Student: A tryptophan on one of the target's helices sits among several nanobody side chains. The target is a phosphagen kinase C-terminal domain-containing protein from Legionellales, with this sequence: MESVVNQIIHYEKQLLAKKDSVAVLINLIDDEFIEYGSNGKIHDKNEAARWLSLEDYSEATGTEFEAKLLVEDVVLLTYLSEMKQNHFSESKFARRISIWRRKNNIWRMVFHQGISLEK

The starting nanobody is: EVQLVESGGGLVKPGGSLRLSCAASGFTFSIDEMAWFRQAPGKEREFVSAISWDRSARYADSVKGRFTISRDNAKNSLYLQMNSLRAEDTAVYYCAALVEGFADLEISYWGQGTLVTVSS

The two are predicted to dock like this:
């Protein structure tokens, strides 16, 4: 359990850092992946791949990770993210939820959502 | 291809008014926030005003009360009504668009700029 939790947190951090190739990063995403984004946008795995291929990103980091093994093959991950902005605005913070699922002994993210902490 | 094209710049006397427009085309994503920035000769580019998809707006202190930002989401157009213009408002005005996507990736796009000159 603890090693699985640490591995899931590591995978999430890989996605946040976006330093690996698109091929590596997209292997962390479940074929049934759904993300709810800003303005009610919905992103699937194909859209995630397209966005991961774009350059000129903002930088992101995560802290306060908490992971719960809901059942043997499902982990709920929550954390606080900080997205640094270059020209438009100051840093942004969000509460984030990810659901990771194991299939064929491989863990992949199947759901993600961020909630802005702007006041 | 994504393009932001500003228009409406020109020469105006102090105390006058000018309306800037920005047409956005080629976007396949909703534009989450649009903004005006300006750059005077020899100075750094500075924030002027921004407006979110829900039309909430924010302004730099130096223009608050004189400038009004608006957007037309159906046309992907951005506007800046500039009233009570001063010599220090002289600058190249840039349209900018922020798109948020997967995992809160943020990508910004910029126009070429339109010159506003406030002079007697």
């Amino acid at each position: 359990m603890e090693s699985v939790v640490n591995q899931i947190i590591h995978y999430e951090k890989q996605l946040l850092a976006k330093k690996d190739s698109v091929a590596v990063l997209i292997n962390l995403i479940d074929d049934e992946f759904i993300e709810y984004g800003s303005n009610g946008k919905i992103h699937d795995k194909n859209e995630a791949a397209r966005w991961l291929s774009l350059e000129d990103y903002s930088e992101a980091t995560g802290t306060e990770f908490e992971a719960k093994l809901l059942v043997e093959d499902v982990v709920l991950l929550t954390y606080l993210s900080e997205m640094k902005q270059n020209h438009f605005s100051e840093s942004k913070f969000a509460r984030r939820i990810s659901i990771w699922r194991r299939k064929n002994n491989i863990w992949r993210m199947v759901f993600h959502q961020g909630i802005s902490l702007e006041k | 291809e994504v393009q932001l094209v500003e228009s409406g710049g020109g020469l105006v006397k102090p105390g006058g008014s000018l309306r800037l427009s920005c047409a956005a085309s080629g976007f396949t994503f909703s534009i989450d926030e649009m903004a005006w920035f300006r750059q005077a000769p020899g100075k750094e580019r500075e924030f002027v005003s921004a407006i979110s998809w829900d039309r909430s707006a924010r302004y730099a202190d130096s223009v608050k009360g004189r400038f009004t930002i608006s957007r037309d989401n159906a046309k992907n157009s951005l506007y800046l009504q500039m009233n009570s213009l001063r010599a220090e408002d002289t600058a190249v005005y840039y349209c900018a668009a922020l798109v948020e996507g997967f995992a809160d990736l943020e990508i910004s796009y910029w126009g070429q700029g339109t010159l506003v000159t406030v002079s007697s």

How do the two meet?

Tutor: That tryptophan is the target's W51, and the binder's CDR1 and CDR3 loops both lean on it. The site also offers a polar stretch around S38, N39 and K41, and a loop carrying H87 and F88. Every structure and binding effect we discuss is predicted by computation, not measured.

Student: Take the binder's mutations in turn, with the start as the running best. Does F102E strengthen or weaken the complex?

Tutor: It is predicted to weaken it. F102 in CDR3 nestles against the target's F33, A48, W51 and L52, whereas the glutamate variant cannot be placed reliably. A charge is probably costly in such a hydrophobic pocket.

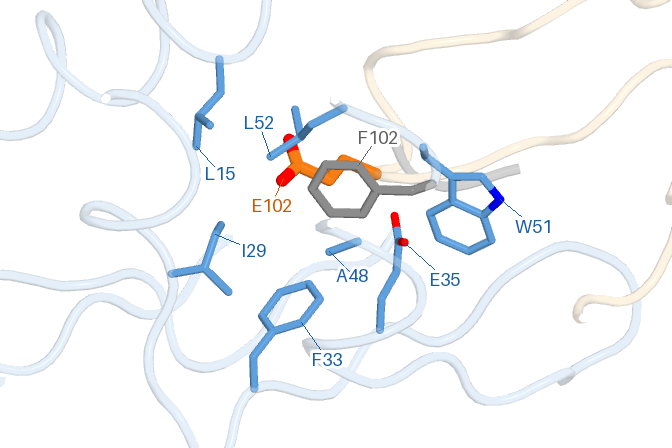
F102E, with the old side chain gray, the new one orange and target residues, including F33, A48, W51 and L52, blue. Throughout, dashed lines are the polar contacts of just the one model drawn; the description keeps to bonds found in a majority of the models.

Student: How does F29Y stack up against the running best?

Tutor: Roughly level in predicted binding, so F29 stays. This CDR1 phenylalanine lies against the target's E47, R50 and W51. Tyrosine keeps W51 and trades the others for K41, apparently an even exchange.

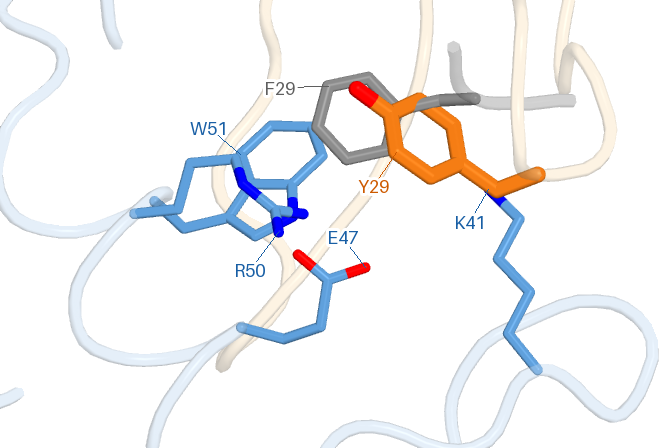
F29Y beside the target's K41, E47, R50 and W51.

Student: Would E100W be preferred for engaging the target?

Tutor: No; neither version is expected to bind better. E100 in CDR3 hydrogen-bonds to the target's S38 and forms a salt bridge with K92. Tryptophan instead rests against the target's N39 and K92, keeping the bond from its own backbone to K41. The binder's D104 takes over bonding to S38, which may compensate.

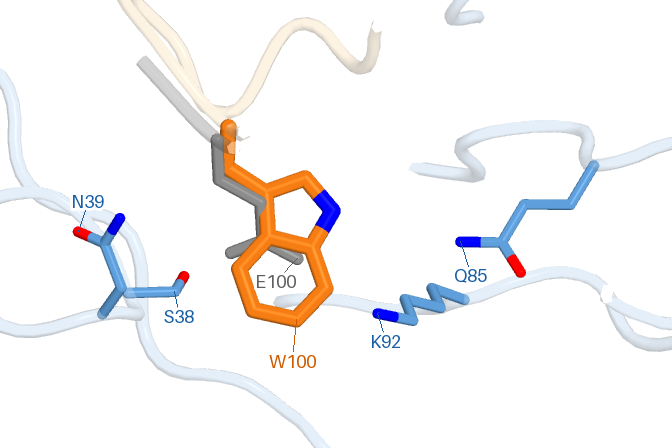
E100W with the target's S38, N39, Q85 and K92.

Student: Does E100D do anything to binding at all?

Tutor: Yes, it weakens predicted binding, and no dependable bound arrangement emerges. Aspartate keeps the charge but is one carbon shorter, so it may bring a carboxylate into the interface without reaching the target's S38 and K92.

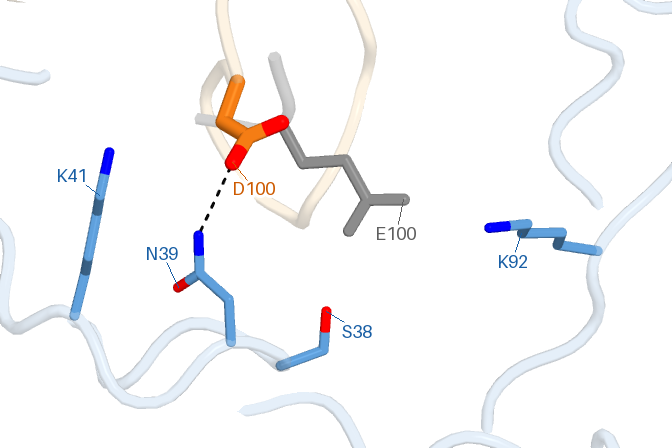
E100D with the target's S38, N39, K41 and K92.

Student: Give me a call on W53E: keep, cut, or indifferent?

Tutor: Cut; computed binding worsens. W53 in CDR2 lies against the target's N39, and with glutamate the binder's placement becomes uncertain. The broad ring may supply surface that a small, charged group cannot.

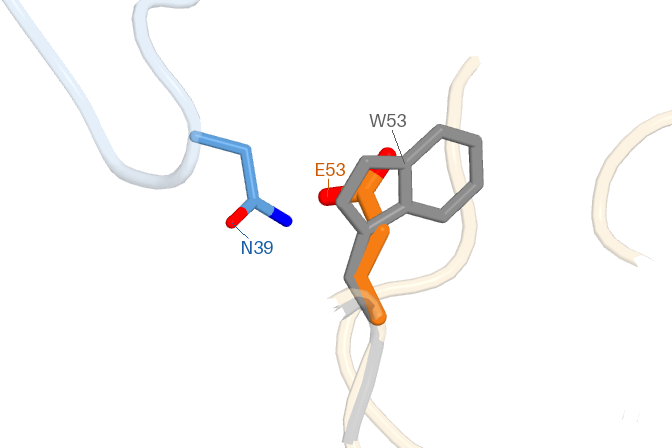
W53E near the target's N39, with the variant laid onto the earlier design's pose.

Student: Would F29W tighten or loosen the grip?

Tutor: Loosen it, the prediction says. The binder's F29 fits against the target's helix at E47, R50 and W51, but the tryptophan variant finds no convincing fit. Since tyrosine is tolerated, the double ring may simply be too bulky.

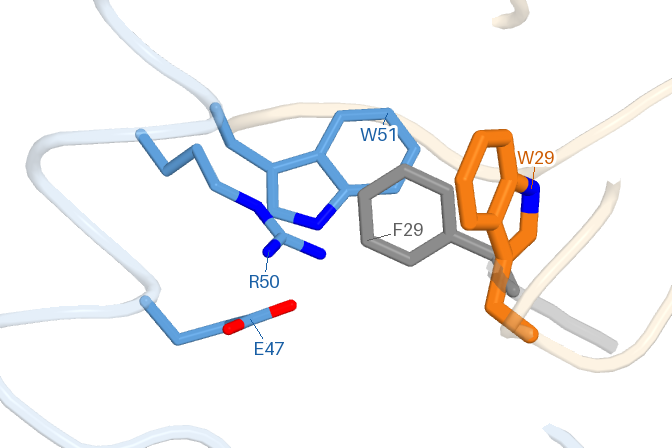
F29W near the target's E47, R50 and W51, with the variant laid onto the earlier design's pose.

Student: Does F102M strengthen or weaken the complex?

Tutor: It weakens the modelled complex, leaving the binding geometry unsettled. Methionine is hydrophobic, so that property alone seems insufficient. The target's pocket around F33 and W51 probably prefers a flat, rigid ring to a flexible chain.

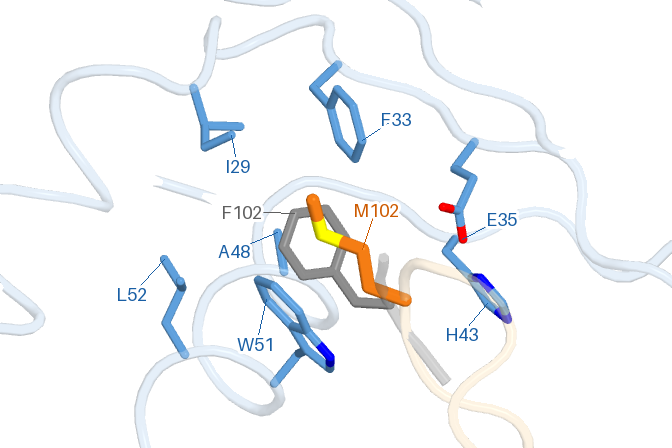
F102M among target residues including I29, F33, W51 and L52.

Student: How does I107K compare with the running best?

Tutor: Ahead on predicted binding, so it becomes the running best. I107 in CDR3 touches the target's W51 and L54. Lysine keeps W51 and reaches the target's D56 to form a salt bridge. Its hydrocarbon stem and charged tip plausibly suit a spot where an aromatic ring borders an acidic loop.

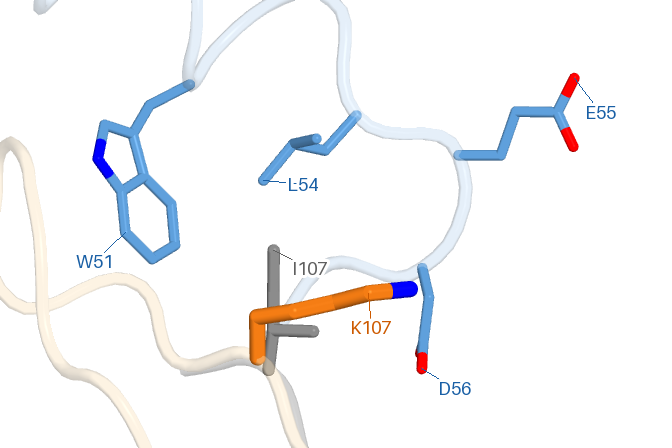
I107K with the target's W51, L54, E55 and D56.

Student: With the binder's K107 in place, would F29Y be preferred?

Tutor: No; predicted binding is again about equal, and F29 stays. Here either ring contacts the target's K41, H43 and E47. Tyrosine adds a hydrogen bond to the backbone of the target's I42, which may only repay the cost of taking its hydroxyl out of water.

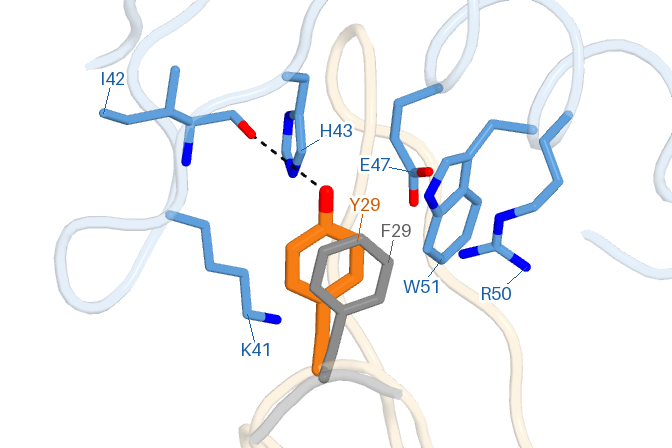
F29Y with target residues including K41, I42, H43 and E47.

Student: Does S108E do anything to binding?

Tutor: Yes, it strengthens predicted binding and is carried forward with K107. S108 in CDR3 only grazes the target's D56 and F88. Glutamate lies along the target's H87 and F88 and hydrogen-bonds to both the backbone and side chain of H87. That extra reach seems to outweigh a lost contact between the binder's F37 and the target's F88.

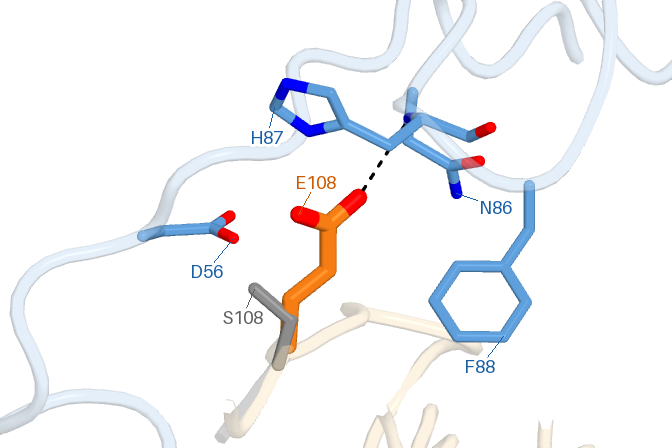
S108E with the target's D56, N86, H87 and F88.

Student: Keep, cut, or indifferent on D104S?

Tutor: Indifferent; computed binding is flat, so D104 stays. This CDR3 aspartate forms a salt bridge with the target's R96, and serine hydrogen-bonds to the same arginine. A small polar partner appears sufficient, even without a charge.

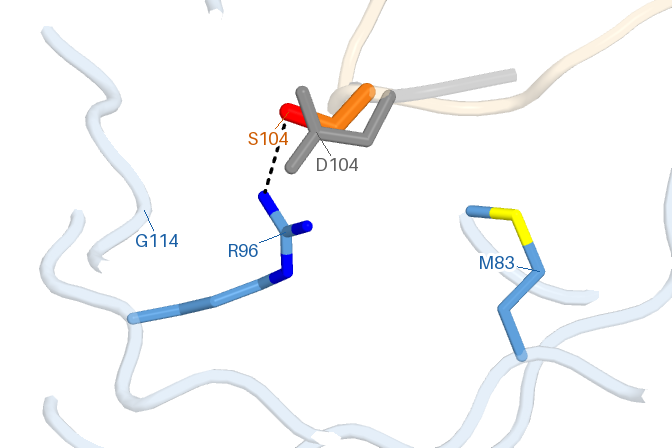
D104S with the target's M83, R96 and G114.

Student: Would G101K tighten or loosen the grip?

Tutor: It is predicted to loosen it severely. G101 in CDR3 just brushes the target's E35, H43 and W51, and the lysine variant has no trustworthy placement. There may be no room for a long side chain, or the loop may need glycine's backbone flexibility.

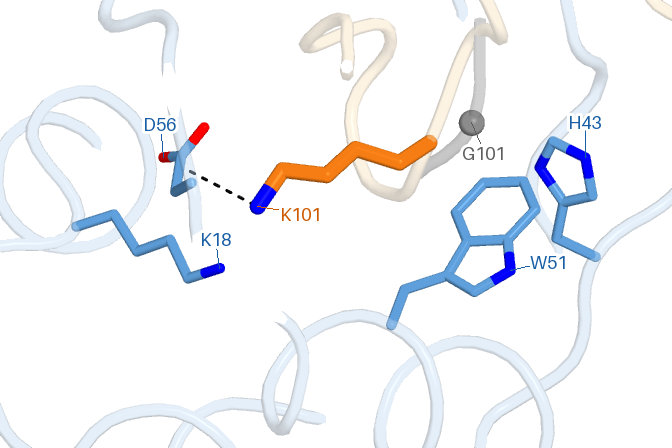
G101K with the target's K18, H43, W51 and D56.

Student: Does A35Y strengthen or weaken the complex?

Tutor: Neither, by prediction, so A35 stays. Both residues touch the target's F88 from CDR1. Other contacts shuffle, with the binder's F37 gaining F88 as its E33 loses it, and the larger ring brings no evident net benefit.

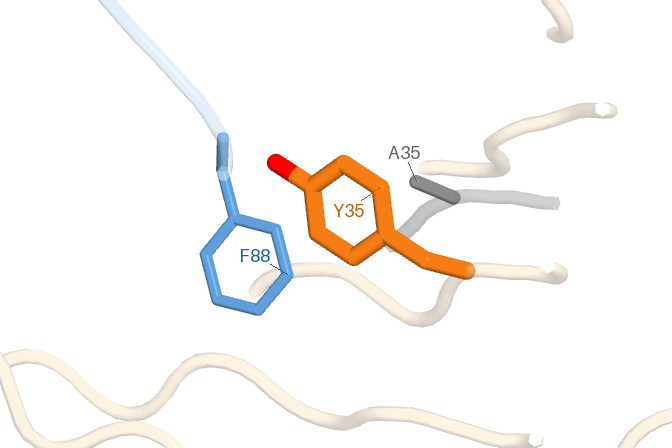
A35Y beside the target's F88.

Student: How does E108M stack up against the running best?

Tutor: Behind it in modelled binding. Methionine still lies against the target's H87 and F88 but loses glutamate's hydrogen bonds to H87. Together with the serine comparison, this suggests that the binder's position 108 needs polar bonding as well as reach.

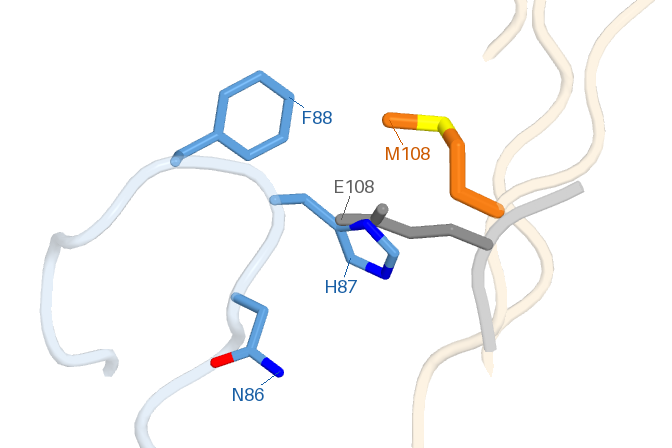
E108M with the target's N86, H87 and F88.

Student: Would the D32T variant be preferred?

Tutor: No; the two are expected to bind about equally, and D32 stays. This CDR1 aspartate hydrogen-bonds to the target's S38 and N39 and pairs with the charge of K41, while threonine makes no lasting contact. The binder's I31 picks up the target's N39, but the contacts don't really explain why the losses cost so little.

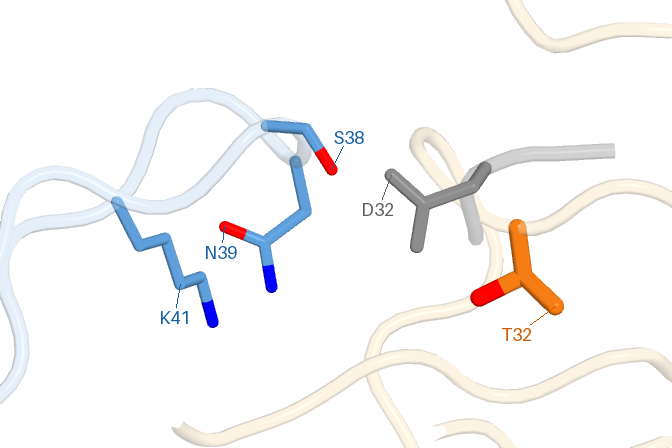
D32T with the target's S38, N39 and K41.

Student: Does E100I change binding at all?

Tutor: Yes, it greatly strengthens predicted binding, and joins K107 and E108 in the running best. Isoleucine gives up the links to the target's S38 and K92, keeping only its backbone bond to K41. Elsewhere, the binder's T28, F29 and F102 gain contacts with the target's R50, L54 and L15, respectively. Tryptophan also removes the charge without such a benefit, albeit in an earlier background, so perhaps isoleucine's compact, branched shape helps seat the loop.

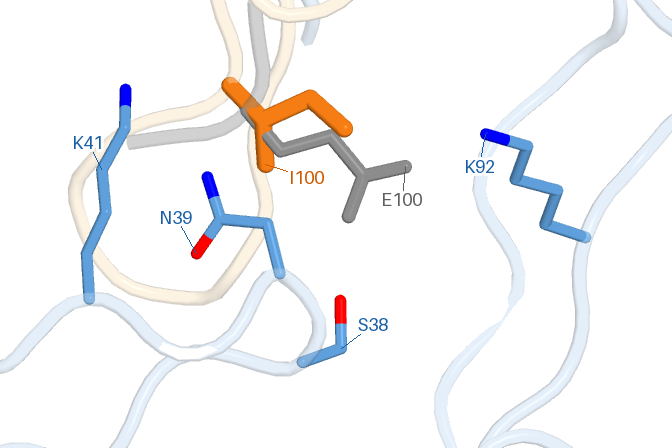
E100I with the target's S38, N39, K41 and K92.

Student: What's your call on L98V: keep, cut, or indifferent?

Tutor: Cut; predicted binding is far worse. Both side chains touch the target's F88 from CDR3, and the binder's F37 even gains contact with that ring, so the contacts don't account for the drop. The shorter valine might fit less snugly or alter the loop's shape.

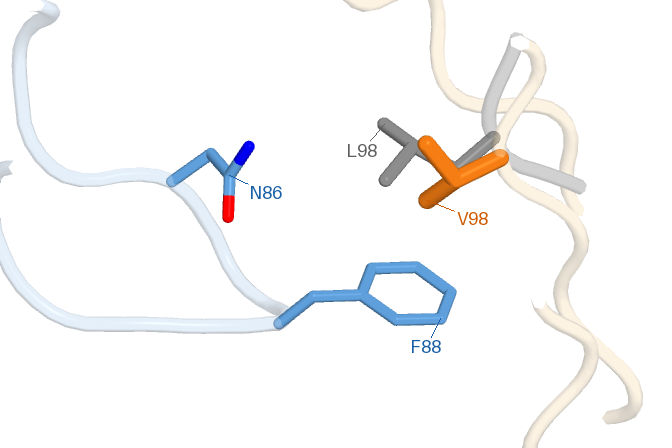
L98V with the target's N86 and F88.

Student: Would K107V tighten or loosen the grip?

Tutor: Loosen it a great deal, as computed. In the running best, K107 now hydrogen-bonds to the backbone of the target's E55 and rests on Y57. Valine touches the target's W51 and Y57 but loses that bond, and the binder's recent gains at T28, F29 and F102 disappear. Like isoleucine, it lacks the long reach and charged tip that this loop seems to favor.

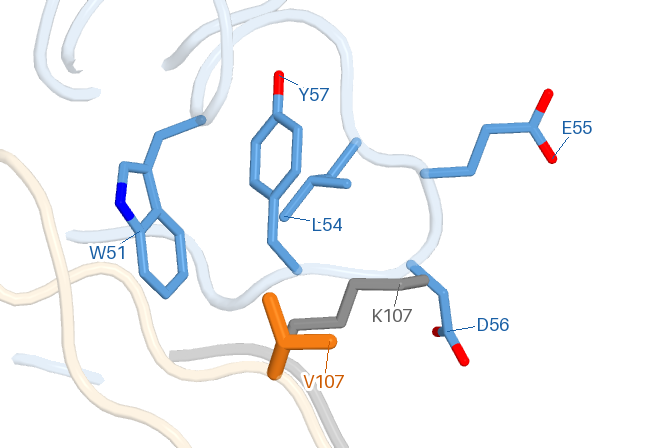
K107V with the target's W51, L54, E55, D56 and Y57.

Student: Does D104I strengthen or weaken the complex?

Tutor: It sharply weakens the predicted complex. Here the binder's D104 hydrogen-bonds to the side chain and backbone of the target's S38, besides bridging to R96. Isoleucine sits against the target's M83, R96 and G114 with none of those bonds. Given that serine is tolerated earlier, the likely problem is covering polar groups without offering them a partner.

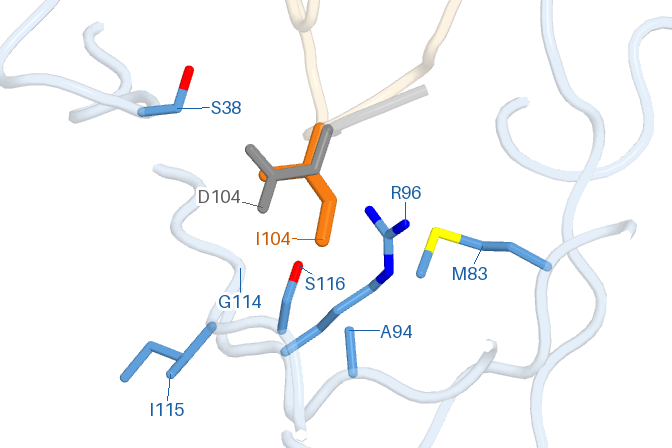
D104I with target residues including S38, M83, R96 and G114.

Student: Which variant ranks best overall?

Tutor: The one combining E100I, I107K and S108E, all in CDR3. It is predicted to bind far better than the start, and its interface is modelled with confidence. Its sequence is: EVQLVESGGGLVKPGGSLRLSCAASGFTFSIDEMAWFRQAPGKEREFVSAISWDRSARYADSVKGRFTISRDNAKNSLYLQMNSLRAEDTAVYYCAALVIGFADLEKEYWGQGTLVTVSS

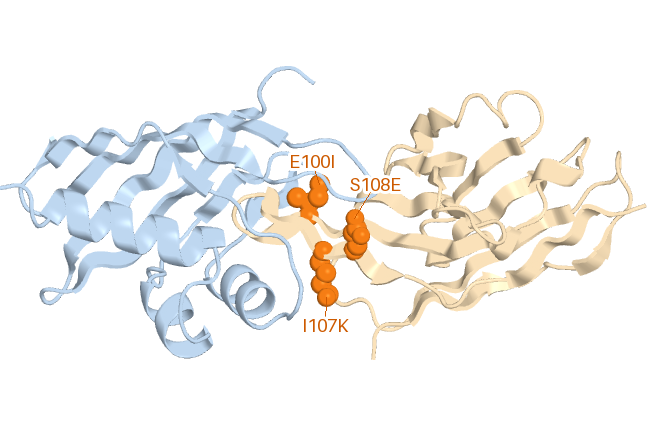
The whole final complex, with the target pale blue, the binder pale orange and the side chains changed by E100I, I107K and S108E as orange spheres.

Student: So what does this target want from a binder?

Tutor: The predictions favor an interface carried mainly by CDR3, with phenylalanine at binder position 102 in the pocket beside the target's W51, glycine at 101, isoleucine at 100 and leucine at 98. Around these they favor polar partners: a small hydrogen-bonding residue at 104 for the target's R96, lysine at 107 for its E55 to Y57 stretch, and glutamate at 108 for its H87. Outside CDR3, they favor phenylalanine or tyrosine at binder position 29 and tryptophan at 53, while 32 and 35 tolerate the mutations tried.

They weigh against a charged or flexible replacement at binder position 102, lysine at 101, tryptophan at 29, glutamate at 53, and hydrophobic side chains at 104, 107 or 108. Even a conservative-looking shortening, to aspartate at 100 or valine at 98, is predicted to cost binding.